Biochemist: The target is a bacterial SPW repeat-containing integral membrane domain-containing protein, possibly just one domain of it: MDQPISRRQHAIPEFTMIPSIAAAPAAFGFTHDKTASTLCYVLSGTALLSALFTRAEWGAVKVIPYKTHLALDAVSGLTALAAPWLFGFAKNTRARNAFLAMGAIASIVTALSRPEEMPKYRTR

The starting binder is a nanobody: QVQLQESGGGLVQAGGSLRLSCAVSGITSSIGAEYWYRQAPGKQRELVAIIILGGYRNYADSAKGRFTISRDNTKNTVYLQMDNLKPEDTAVYYCNAGNITSDYWGQGTQVTVSS

Structure prediction before any mutation:
Amino acid sequence: MDQPISRRQHAIPEFTMIPSIAAAPAAFGFTHDKTASTLCYVLSGTALLSALFTRAEWGAVKVIPYKTHLALDAVSGLTALAAPWLFGFAKNTRARNAFLAMGAIASIVTALSRPEEMPKYRTR
Amino acid sequence: QVQLQESGGGLVQAGGSLRLSCAVSGITSSIGAEYWYRQAPGKQRELVAIIILGGYRNYADSAKGRFTISRDNTKNTVYLQMDNLKPEDTAVYYCNAGNITSDYWGQGTQVTVSS
């Protein structure tokens, strides 16, 4: 499978999704669902921290290997896909659909992302 | 298609300032990341500054505290304000802009810092 999204390009969906996930409860109308809303805020905050600590051009404190960042993105995407049933809000159609959309997008972006470390951090 | 045009380079004494501009034209609605790179003679091109979605900014260690990247959304122009310039900052500075699928480069502008 081709992985066309470079490490530099990955920043665009990453920094789009971080605020979008945090805004999802208000935007999709499920702020009354405290479980779903809190999970959005946690996922967004965790994603922001992961992004800021990634060994990528856009990382502020380059500590976490980029491959590890992609693994964390994959876990987050799969968690979002499972969350309506795992955390008991699957009957909340707005929250469920928001999580399915966000989880699908995150999982696809991660699968299409090239897992190449910056040359500076390659261990050879 | 997207076109990038750098301007604002020139000769300046050490300690001085320059402001580089990168005008972004064409079909710009999908551009989400803008970068400044530089290349000194005999050296590899290196990243200087990043701005993502007009908001998130990051800098190379050599530029932190001296350089500032910004974007004017109404003019589709990216700036690099360079203060306290050093002879080591002498290079051709390149603007780069991209989206998830495409990557565009300007022709570069020469910055020369004399001691």
């Amino acid at each position: 499978m081709d992985q066309p999204i470079s490490r530099r390009q990955h920043a665009i969906p990453e920094f789009t999704m971080i605020p979008s996930i945090a805004a999802a409860p208000a935007a999709f109308g499920f702020t009354h669902d405290k479980t779903a809303s809190t999970l959005c805020y946690v996922l967004s905050g965790t994603a922001l921290l992961s992004a800021l600590f990634t060994r990528a051009e856009w990382g502020a404190v380059k500590v976490i290997p980029y491959k590890t960042h992609l693994a964390l993105d994959a876990v987050s995407g799969l968690t979002a896909l499972a969350a309506p049933w795992l955390f008991g809000f699957a009957k909340n159609t707005r929250a469920r659909n928001a999580f399915l959309a966000m989880g699908a997008i995150a999982s696809i972006v991660t699968a299409l992302s090239r897992p190449e470390e910056m040359p500076k951090y390659r261990t050879r | 298609q997207v076109q990038l045009q750098e301007s604002g380079g020139g000769l300046v004494q050490a300690g001085g300032s320059l402001r580089l501009s990168c005008a972004v034209s064409g079909i710009t609605s999908s551009i989400g990341a803008e970068y400044w790179y530089r290349q000194a003679p005999g050296k590899q091109r290196e990243l200087v500054a990043i701005i993502i979605l007009g908001g998130y900014r990051n800098y190379a260690d050599s530029a932190k505290g001296r350089f500032t990247i910004s974007r004017d959304n109404t003019k589709n122009t990216v700036y690099l304000q360079m203060d306290n310039l050093k002879p080591e900052d002498t290079a051709v500075y390149y603007c780069n802009a991209g989206n998830i699928t495409s990557d565009y480069w300007g022709q570069g502008t020469q910055v020369t810092v004399s001691s």

Where do they meet?

Structural biologist: The site combines the target's helical stretch from Arg8 to Thr16 with its loop around Glu57 and Trp58. The binder's CDR1 and CDR3 loops meet the helical stretch, while CDR2 reaches both parts. Numbering is sequential along each chain, not by an antibody scheme. All structures and outcomes here are computed, so experiments might show something different.

Biochemist: Binder Ala33 rests against target Ile12, and binder Leu53 against target Phe15 and Thr16. Do p.Ala33Gly and p.Leu53Asn together make it a weaker binder?

Structural biologist: Yes, it is predicted to be weaker, so the starting design remains our baseline, the best so far. Asn53 hydrogen-bonds to target Thr16, but Gly33 only grazes target Ile12, and binder Ile100 loses its packing there. Reduced nonpolar contact may be the cost, though neither mutation is isolated.

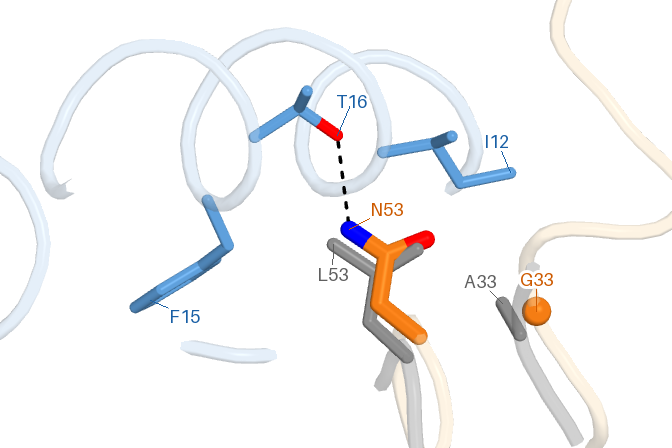
Mutations p.Leu53Asn and p.Ala33Gly, with old side chains gray, new ones orange, and target Ile12, Phe15 and Thr16 blue. Only one of the repeated predictions is pictured each time, with dashes for its possible hydrogen bonds; only those that persist from model to model count as bonds in the text.

Biochemist: Binder Ile50 lies against target Trp58. Does p.Ile50Leu, paired with the same p.Leu53Asn, improve binding, or is it a liability?

Structural biologist: The pair improves predicted binding, and both mutations enter the baseline. Leu50 reaches target Glu57 as well as Trp58, while Asn53 hydrogen-bonds to target Thr16 and the Ile12 backbone. Binder Tyr37 loses its bond to target Arg8. Leucine's different branching may fit the loop better, and the amide may suit the helix's polar groups, but the credit can't be divided.

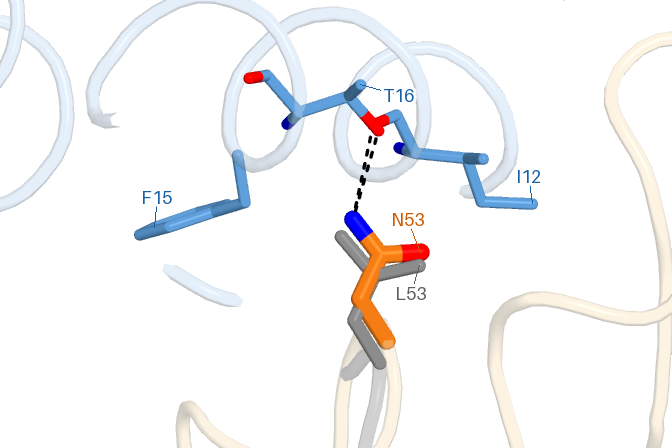
Mutation p.Leu53Asn with target Ile12, Phe15 and Thr16.

Biochemist: Binder Gly32 just brushes target Ile12, and Leu50 now sits against target Glu57 and Trp58. Do p.Gly32Ser and p.Leu50Phe reduce binding?

Structural biologist: Yes, predicted binding falls sharply, and the baseline stands. The variant can't be placed reliably, so its contacts are unknown. Either larger side chain might crowd the interface.

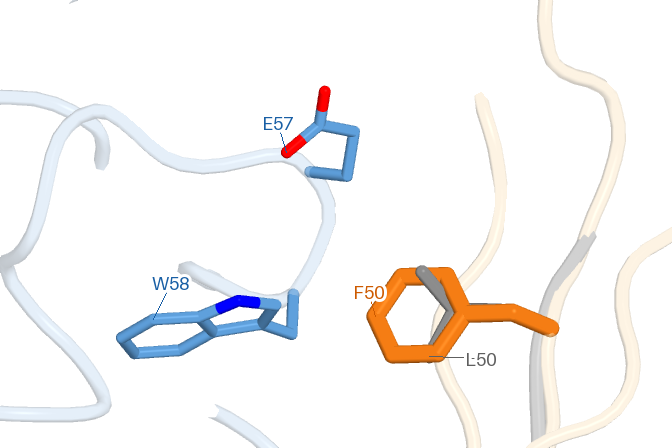
Mutation p.Leu50Phe laid onto the baseline pose, with target Glu57 and Trp58.

Biochemist: Binder Asn96 hydrogen-bonds to target Arg8. Rate p.Asn96Leu together with p.Leu50Asn, at that same loop contact: helps, hurts, or neutral?

Structural biologist: Hurts badly in the prediction, so the pair is dropped. No dependable binding geometry emerges. A polar amide at position 50 might pack poorly against target Trp58, but this variant can't separate the mutations.

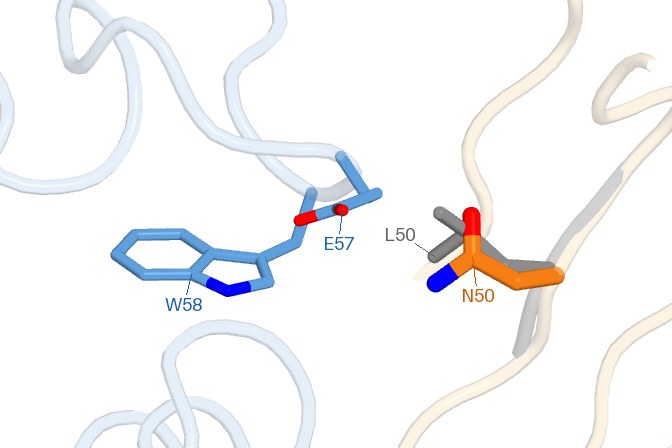
Mutation p.Leu50Asn laid onto the baseline pose, with target Glu57 and Trp58.

Biochemist: Binder Tyr56 nestles against target Phe15, Leu52 and Trp58, bonding to the Trp58 backbone, while binder Ser102 grazes target Gln9. If we swap in p.Tyr56Gln and p.Ser102Trp, does the binder hold on any differently?

Structural biologist: Yes, it is predicted to lose some hold, and neither is kept. Gln56 retains only target Phe15, and Trp102 still hardly reaches target Gln9. The aromatic ring at 56 probably bridges helix and loop in a way glutamine can't.

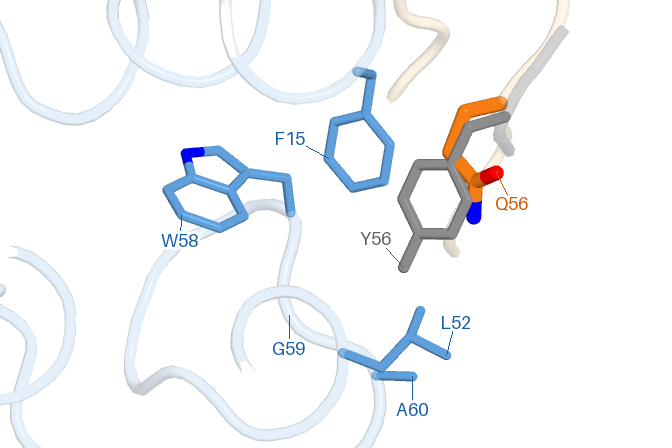
Mutation p.Tyr56Gln with target Phe15, Leu52 and Trp58.

Biochemist: Binder Ile100 contacts target Ile12 and Pro13. Does p.Ile100Phe enhance binding?

Structural biologist: No, it greatly reduces computed binding, so isoleucine stays. Phe100 touches target Ile5 and Pro13 but leaves Ile12. Both side chains are hydrophobic, which suggests that size and shape matter on this patch.

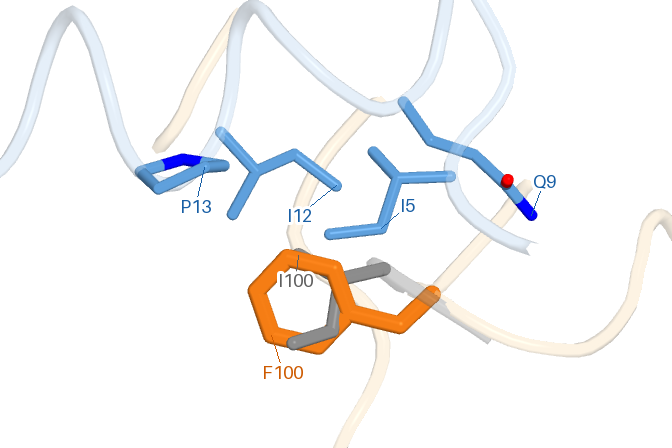
Mutation p.Ile100Phe with target Ile5, Gln9, Ile12 and Pro13.

Biochemist: Binder Ala33 still leans on target Ile12, and binder Gly55 has no lasting target contact. Do p.Ala33Gly and p.Gly55Val make a weaker binder?

Structural biologist: Not weaker; predicted stronger, in fact, and both join the baseline. Gly33 only skims target Ile12, and Val55 makes no steady contact. Target Arg8 regains its hydrogen bond with binder Tyr37 and loses the one with Asn96. The contacts don't clearly explain the gain, and since Gly33 also appeared in a poorer variant, we can't assume it helps alone.

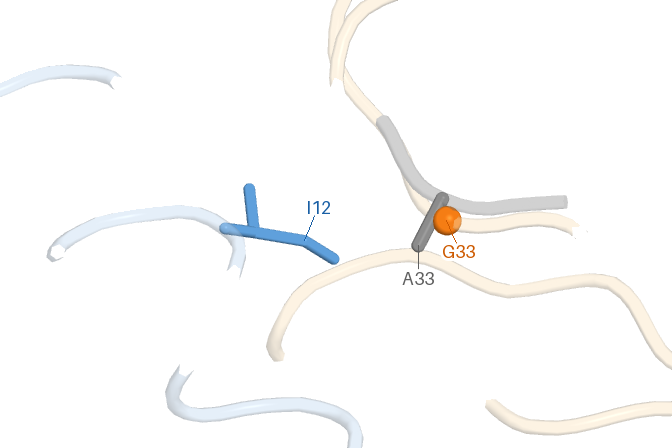
Mutation p.Ala33Gly with target Ile12.

Biochemist: In this baseline, binder Ile100 touches target Ile5 and Pro13, and its backbone bonds to target Gln9. Does p.Ile100Arg improve binding, or is it a liability?

Structural biologist: It's a severe predicted liability and is discarded. There is no trustworthy complex to inspect, but a long, charged side chain probably suits this nonpolar patch poorly.

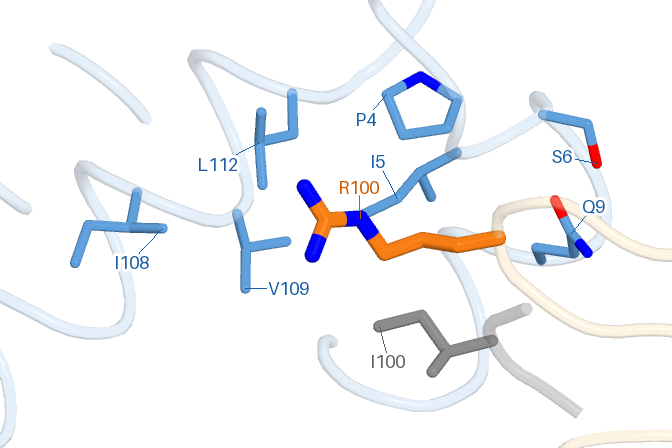
Mutation p.Ile100Arg laid onto the baseline pose, with target residues including Pro4, Ile5 and Gln9.

Biochemist: Binder Asn96 now only brushes target Arg8, as binder Ser102 does target Gln9. Do p.Asn96His and p.Ser102Pro reduce binding?

Structural biologist: Yes, modelled binding drops steeply, and the baseline is unchanged. The binder shifts, with neither new residue in steady contact. Its Ile100 leaves target Pro13, and its Asn53 loses the bond to the target's Ile12 backbone. Either mutation might distort CDR3.

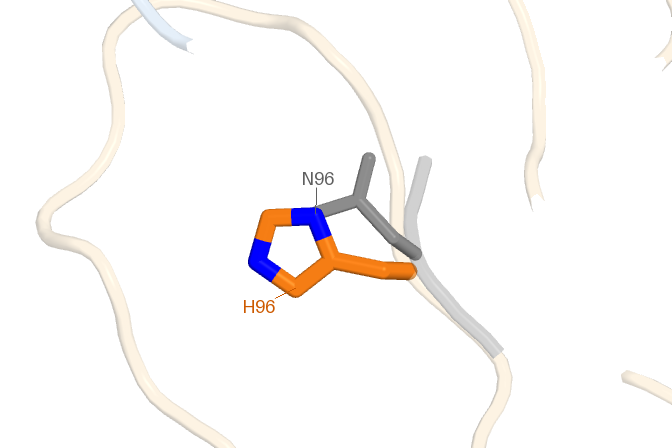
Mutation p.Asn96His, with the baseline binder laid onto the variant's pose.

Biochemist: Binder Asn53 bonds to target Thr16 and the Ile12 backbone, and the backbone of binder Asn99 bonds to target Gln9. Rate p.Asn53Gly with p.Asn99Asp: helps, hurts, or neutral?

Structural biologist: Hurts greatly, by prediction, so neither carries forward. The binder's placement is uncertain. Glycine removes the amide that bonded to the helix, and aspartate adds a charge; either could be responsible.

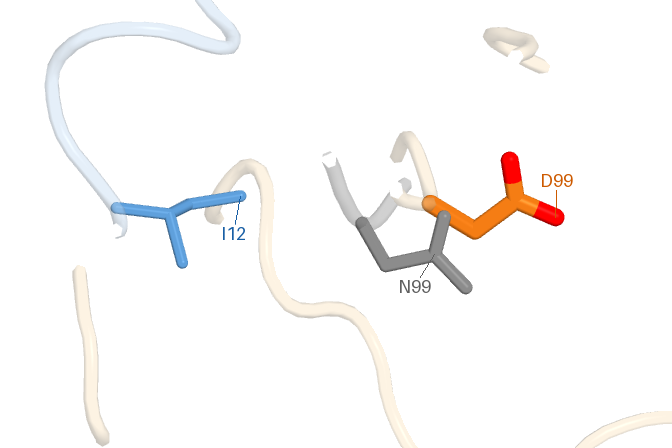
Mutation p.Asn99Asp laid onto the baseline pose, with target Ile12.

Biochemist: Binder Tyr35 lies against target Arg8 and Glu57 and bonds to the Arg8 backbone. Binder Asn58 bonds to the backbone of target Gly59. With p.Tyr35Phe and p.Asn58Ser, does the binder hold on any differently?

Structural biologist: Yes, its predicted hold is far weaker, and the baseline stays. Phe35 keeps only the packing against target Arg8. Ser58 bonds to the target's Glu57 backbone instead and touches Trp58. The missing hydroxyl at 35 or the shorter reach at 58 could account for it.

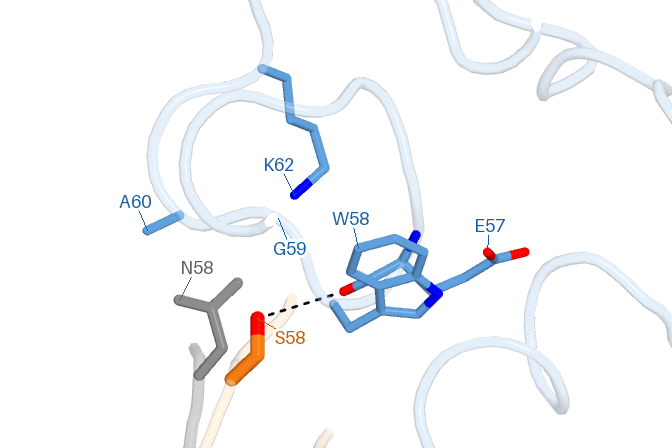
Mutation p.Asn58Ser with target Glu57, Trp58 and Gly59.

Biochemist: Back to binder Ser102, with its glancing contact on target Gln9. Does p.Ser102Pro alone enhance binding?

Structural biologist: No, it strongly reduces predicted binding and is dropped. Pro102 has no steady contact, and again binder Ile100 leaves target Pro13 and binder Asn53 loses its bond to target Ile12. Proline restricts the backbone and may reshape CDR3. That could explain the earlier loss alongside p.Asn96His, leaving histidine's own effect unknown.

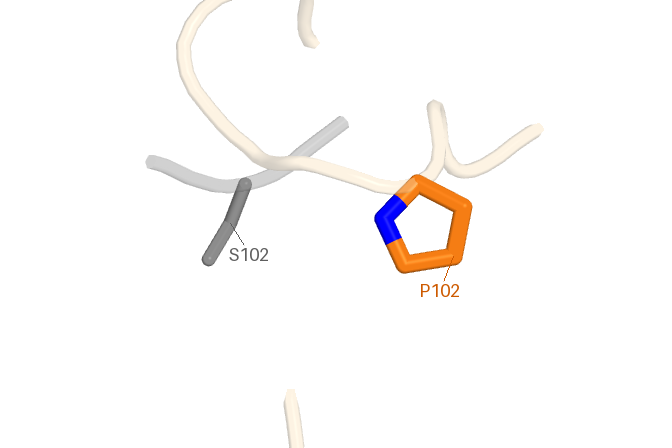
Mutation p.Ser102Pro, with the baseline binder laid onto the variant's pose.

Biochemist: Binder Tyr35 spans target Arg8 and Glu57. Does p.Tyr35Val make this a weaker binder?

Structural biologist: Yes, weaker in the prediction, so tyrosine remains. Val35 makes no lasting target contact, and binder Asn53 loses its bond to the target's Ile12 backbone. Valine is probably too short to fill the ring's place.

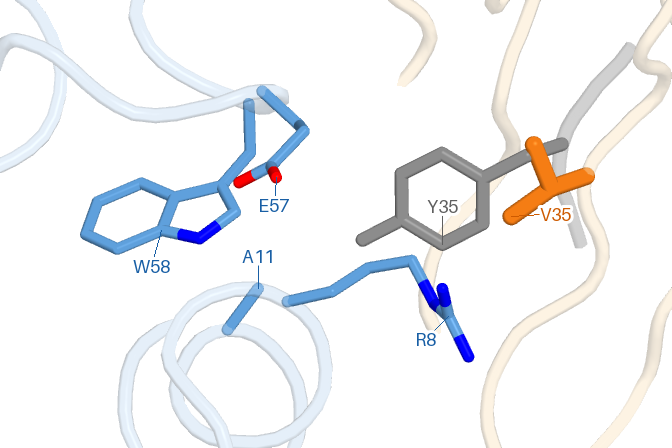
Mutation p.Tyr35Val with target Arg8, Ala11, Glu57 and Trp58.

Biochemist: Binder Gly32 grazes target Ile12, and binder Asn58 bonds to the target's Gly59 backbone. Do p.Gly32Leu and p.Asn58Ile improve binding, or are they a liability?

Structural biologist: They're a major predicted liability, and neither is retained. No convincing arrangement is found. Isoleucine's side chain can't form that hydrogen bond, and leucine might crowd position 32, but their effects are entangled.

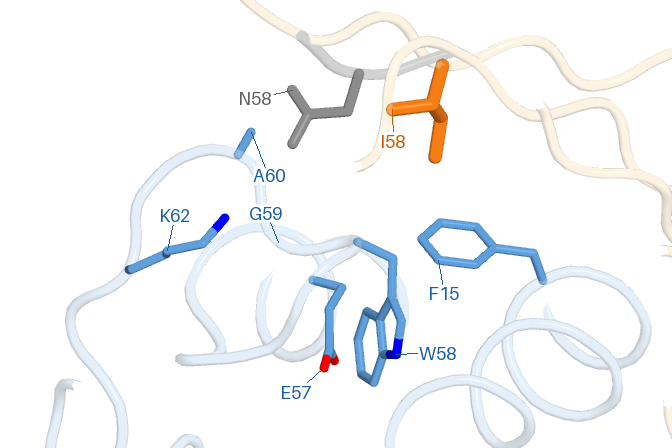
Mutation p.Asn58Ile with target Glu57, Trp58 and Gly59.

Biochemist: Binder Leu50 meets target Glu57 and Trp58, on the loop that binder Asn58 bonds to. Do p.Leu50Ile and p.Asn58Phe reduce binding?

Structural biologist: Yes, computed binding is much reduced, and the baseline holds. Ile50 touches only target Glu57. Phe58 lies against target Phe15 and Trp58 without the hydrogen bond, and binder Tyr56 loses target Leu52. The new ring may disturb its neighbours, although the reversion at 50 could contribute too.

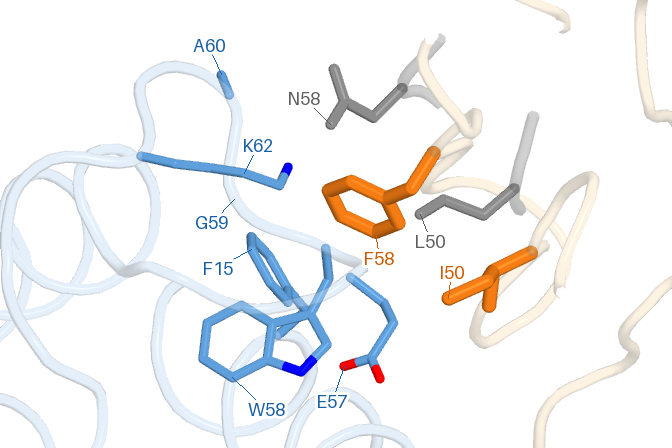
Mutations p.Asn58Phe and p.Leu50Ile with target Phe15, Glu57, Trp58 and Gly59.

Biochemist: Binder Asn96 hardly reaches target Arg8. Rate p.Asn96Leu alone: helps, hurts, or neutral?

Structural biologist: Helps, by prediction, and it joins the baseline. Leu96 settles against target Arg8, probably using the nonpolar stretch of arginine's side chain. Binder Ile52 gains target Ile12, binder Asn58 gains target Trp58, and binder Asp103 bonds to target Gln9. Binder Tyr35 and Asn53 lose their bonds to the target backbone, so those appear dispensable. This also points to p.Leu50Asn as the problem in the earlier pairing, though the baseline differed.

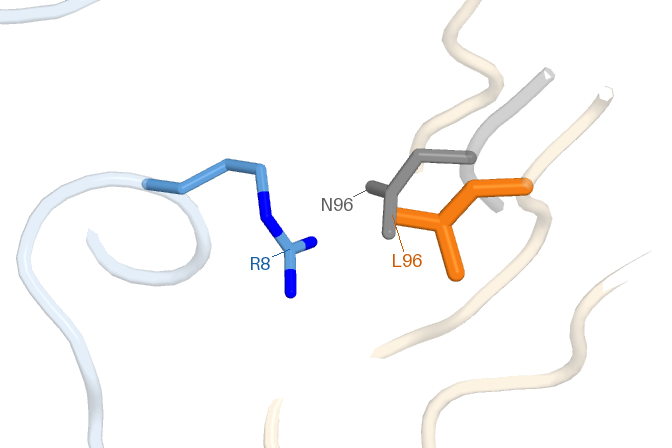
Mutation p.Asn96Leu with target Arg8.

Biochemist: Binder Gly32 still skims target Ile12, while binder Tyr56 contacts target Phe15, Leu52 and Trp58 and bonds to the Trp58 backbone. If we swap in p.Gly32Leu and p.Tyr56Ile, does the hold change?

Structural biologist: Yes, the binder is predicted to lose much of its hold, and both are discarded. It can't be positioned with confidence. Losing the ring at 56, adding bulk at 32, or both could be the cause.

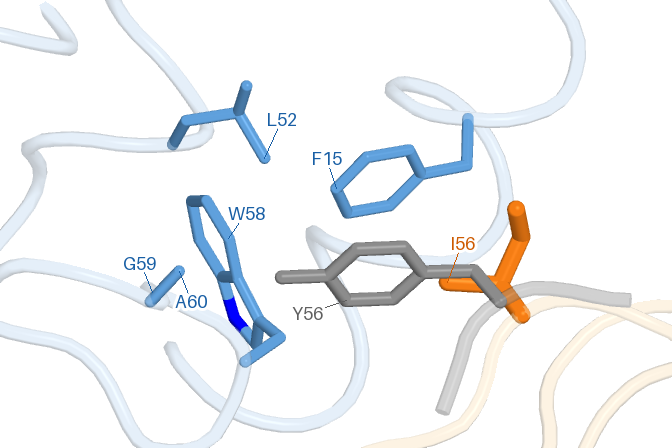
Mutation p.Tyr56Ile with target Phe15, Leu52 and Trp58.

Biochemist: Which design comes out best overall?

Structural biologist: The one carrying p.Ala33Gly, p.Ile50Leu, p.Leu53Asn, p.Gly55Val and p.Asn96Leu. It is predicted to bind far better than the start, with a confidently modelled interface: QVQLQESGGGLVQAGGSLRLSCAVSGITSSIGGEYWYRQAPGKQRELVALIINGVYRNYADSAKGRFTISRDNTKNTVYLQMDNLKPEDTAVYYCLAGNITSDYWGQGTQVTVSS

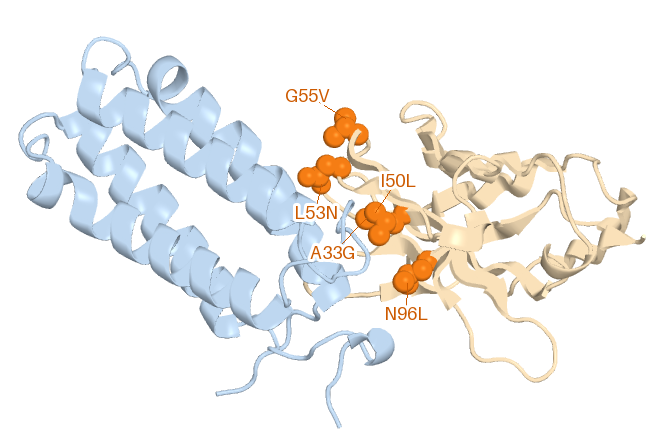
The final complex, with the target pale blue, the binder pale orange, and side chains that differ from the start as orange spheres.

Biochemist: So what does this target want from a binder?

Structural biologist: Around target Arg8, the predictions favor packing from binder Leu96 and Tyr35, alongside a hydrogen bond from Tyr37 and a salt bridge from Asp103, neither of which is varied here. On the nonpolar patch of target Ile5, Ile12 and Pro13, they favor isoleucine at binder position 100.

The CDR2 evidence comes from paired mutations and is less certain. It favors binder Leu50 against target Glu57 and Trp58, a polar Asn53 facing target Thr16, an aromatic Tyr56 across target Phe15, Leu52 and Trp58, and Asn58 bonding to the target loop's backbone.

In the binder, the predictions argue directly against phenylalanine or arginine at 100, proline at 102 and valine at 35. More tentatively, they argue against enlarging Gly32.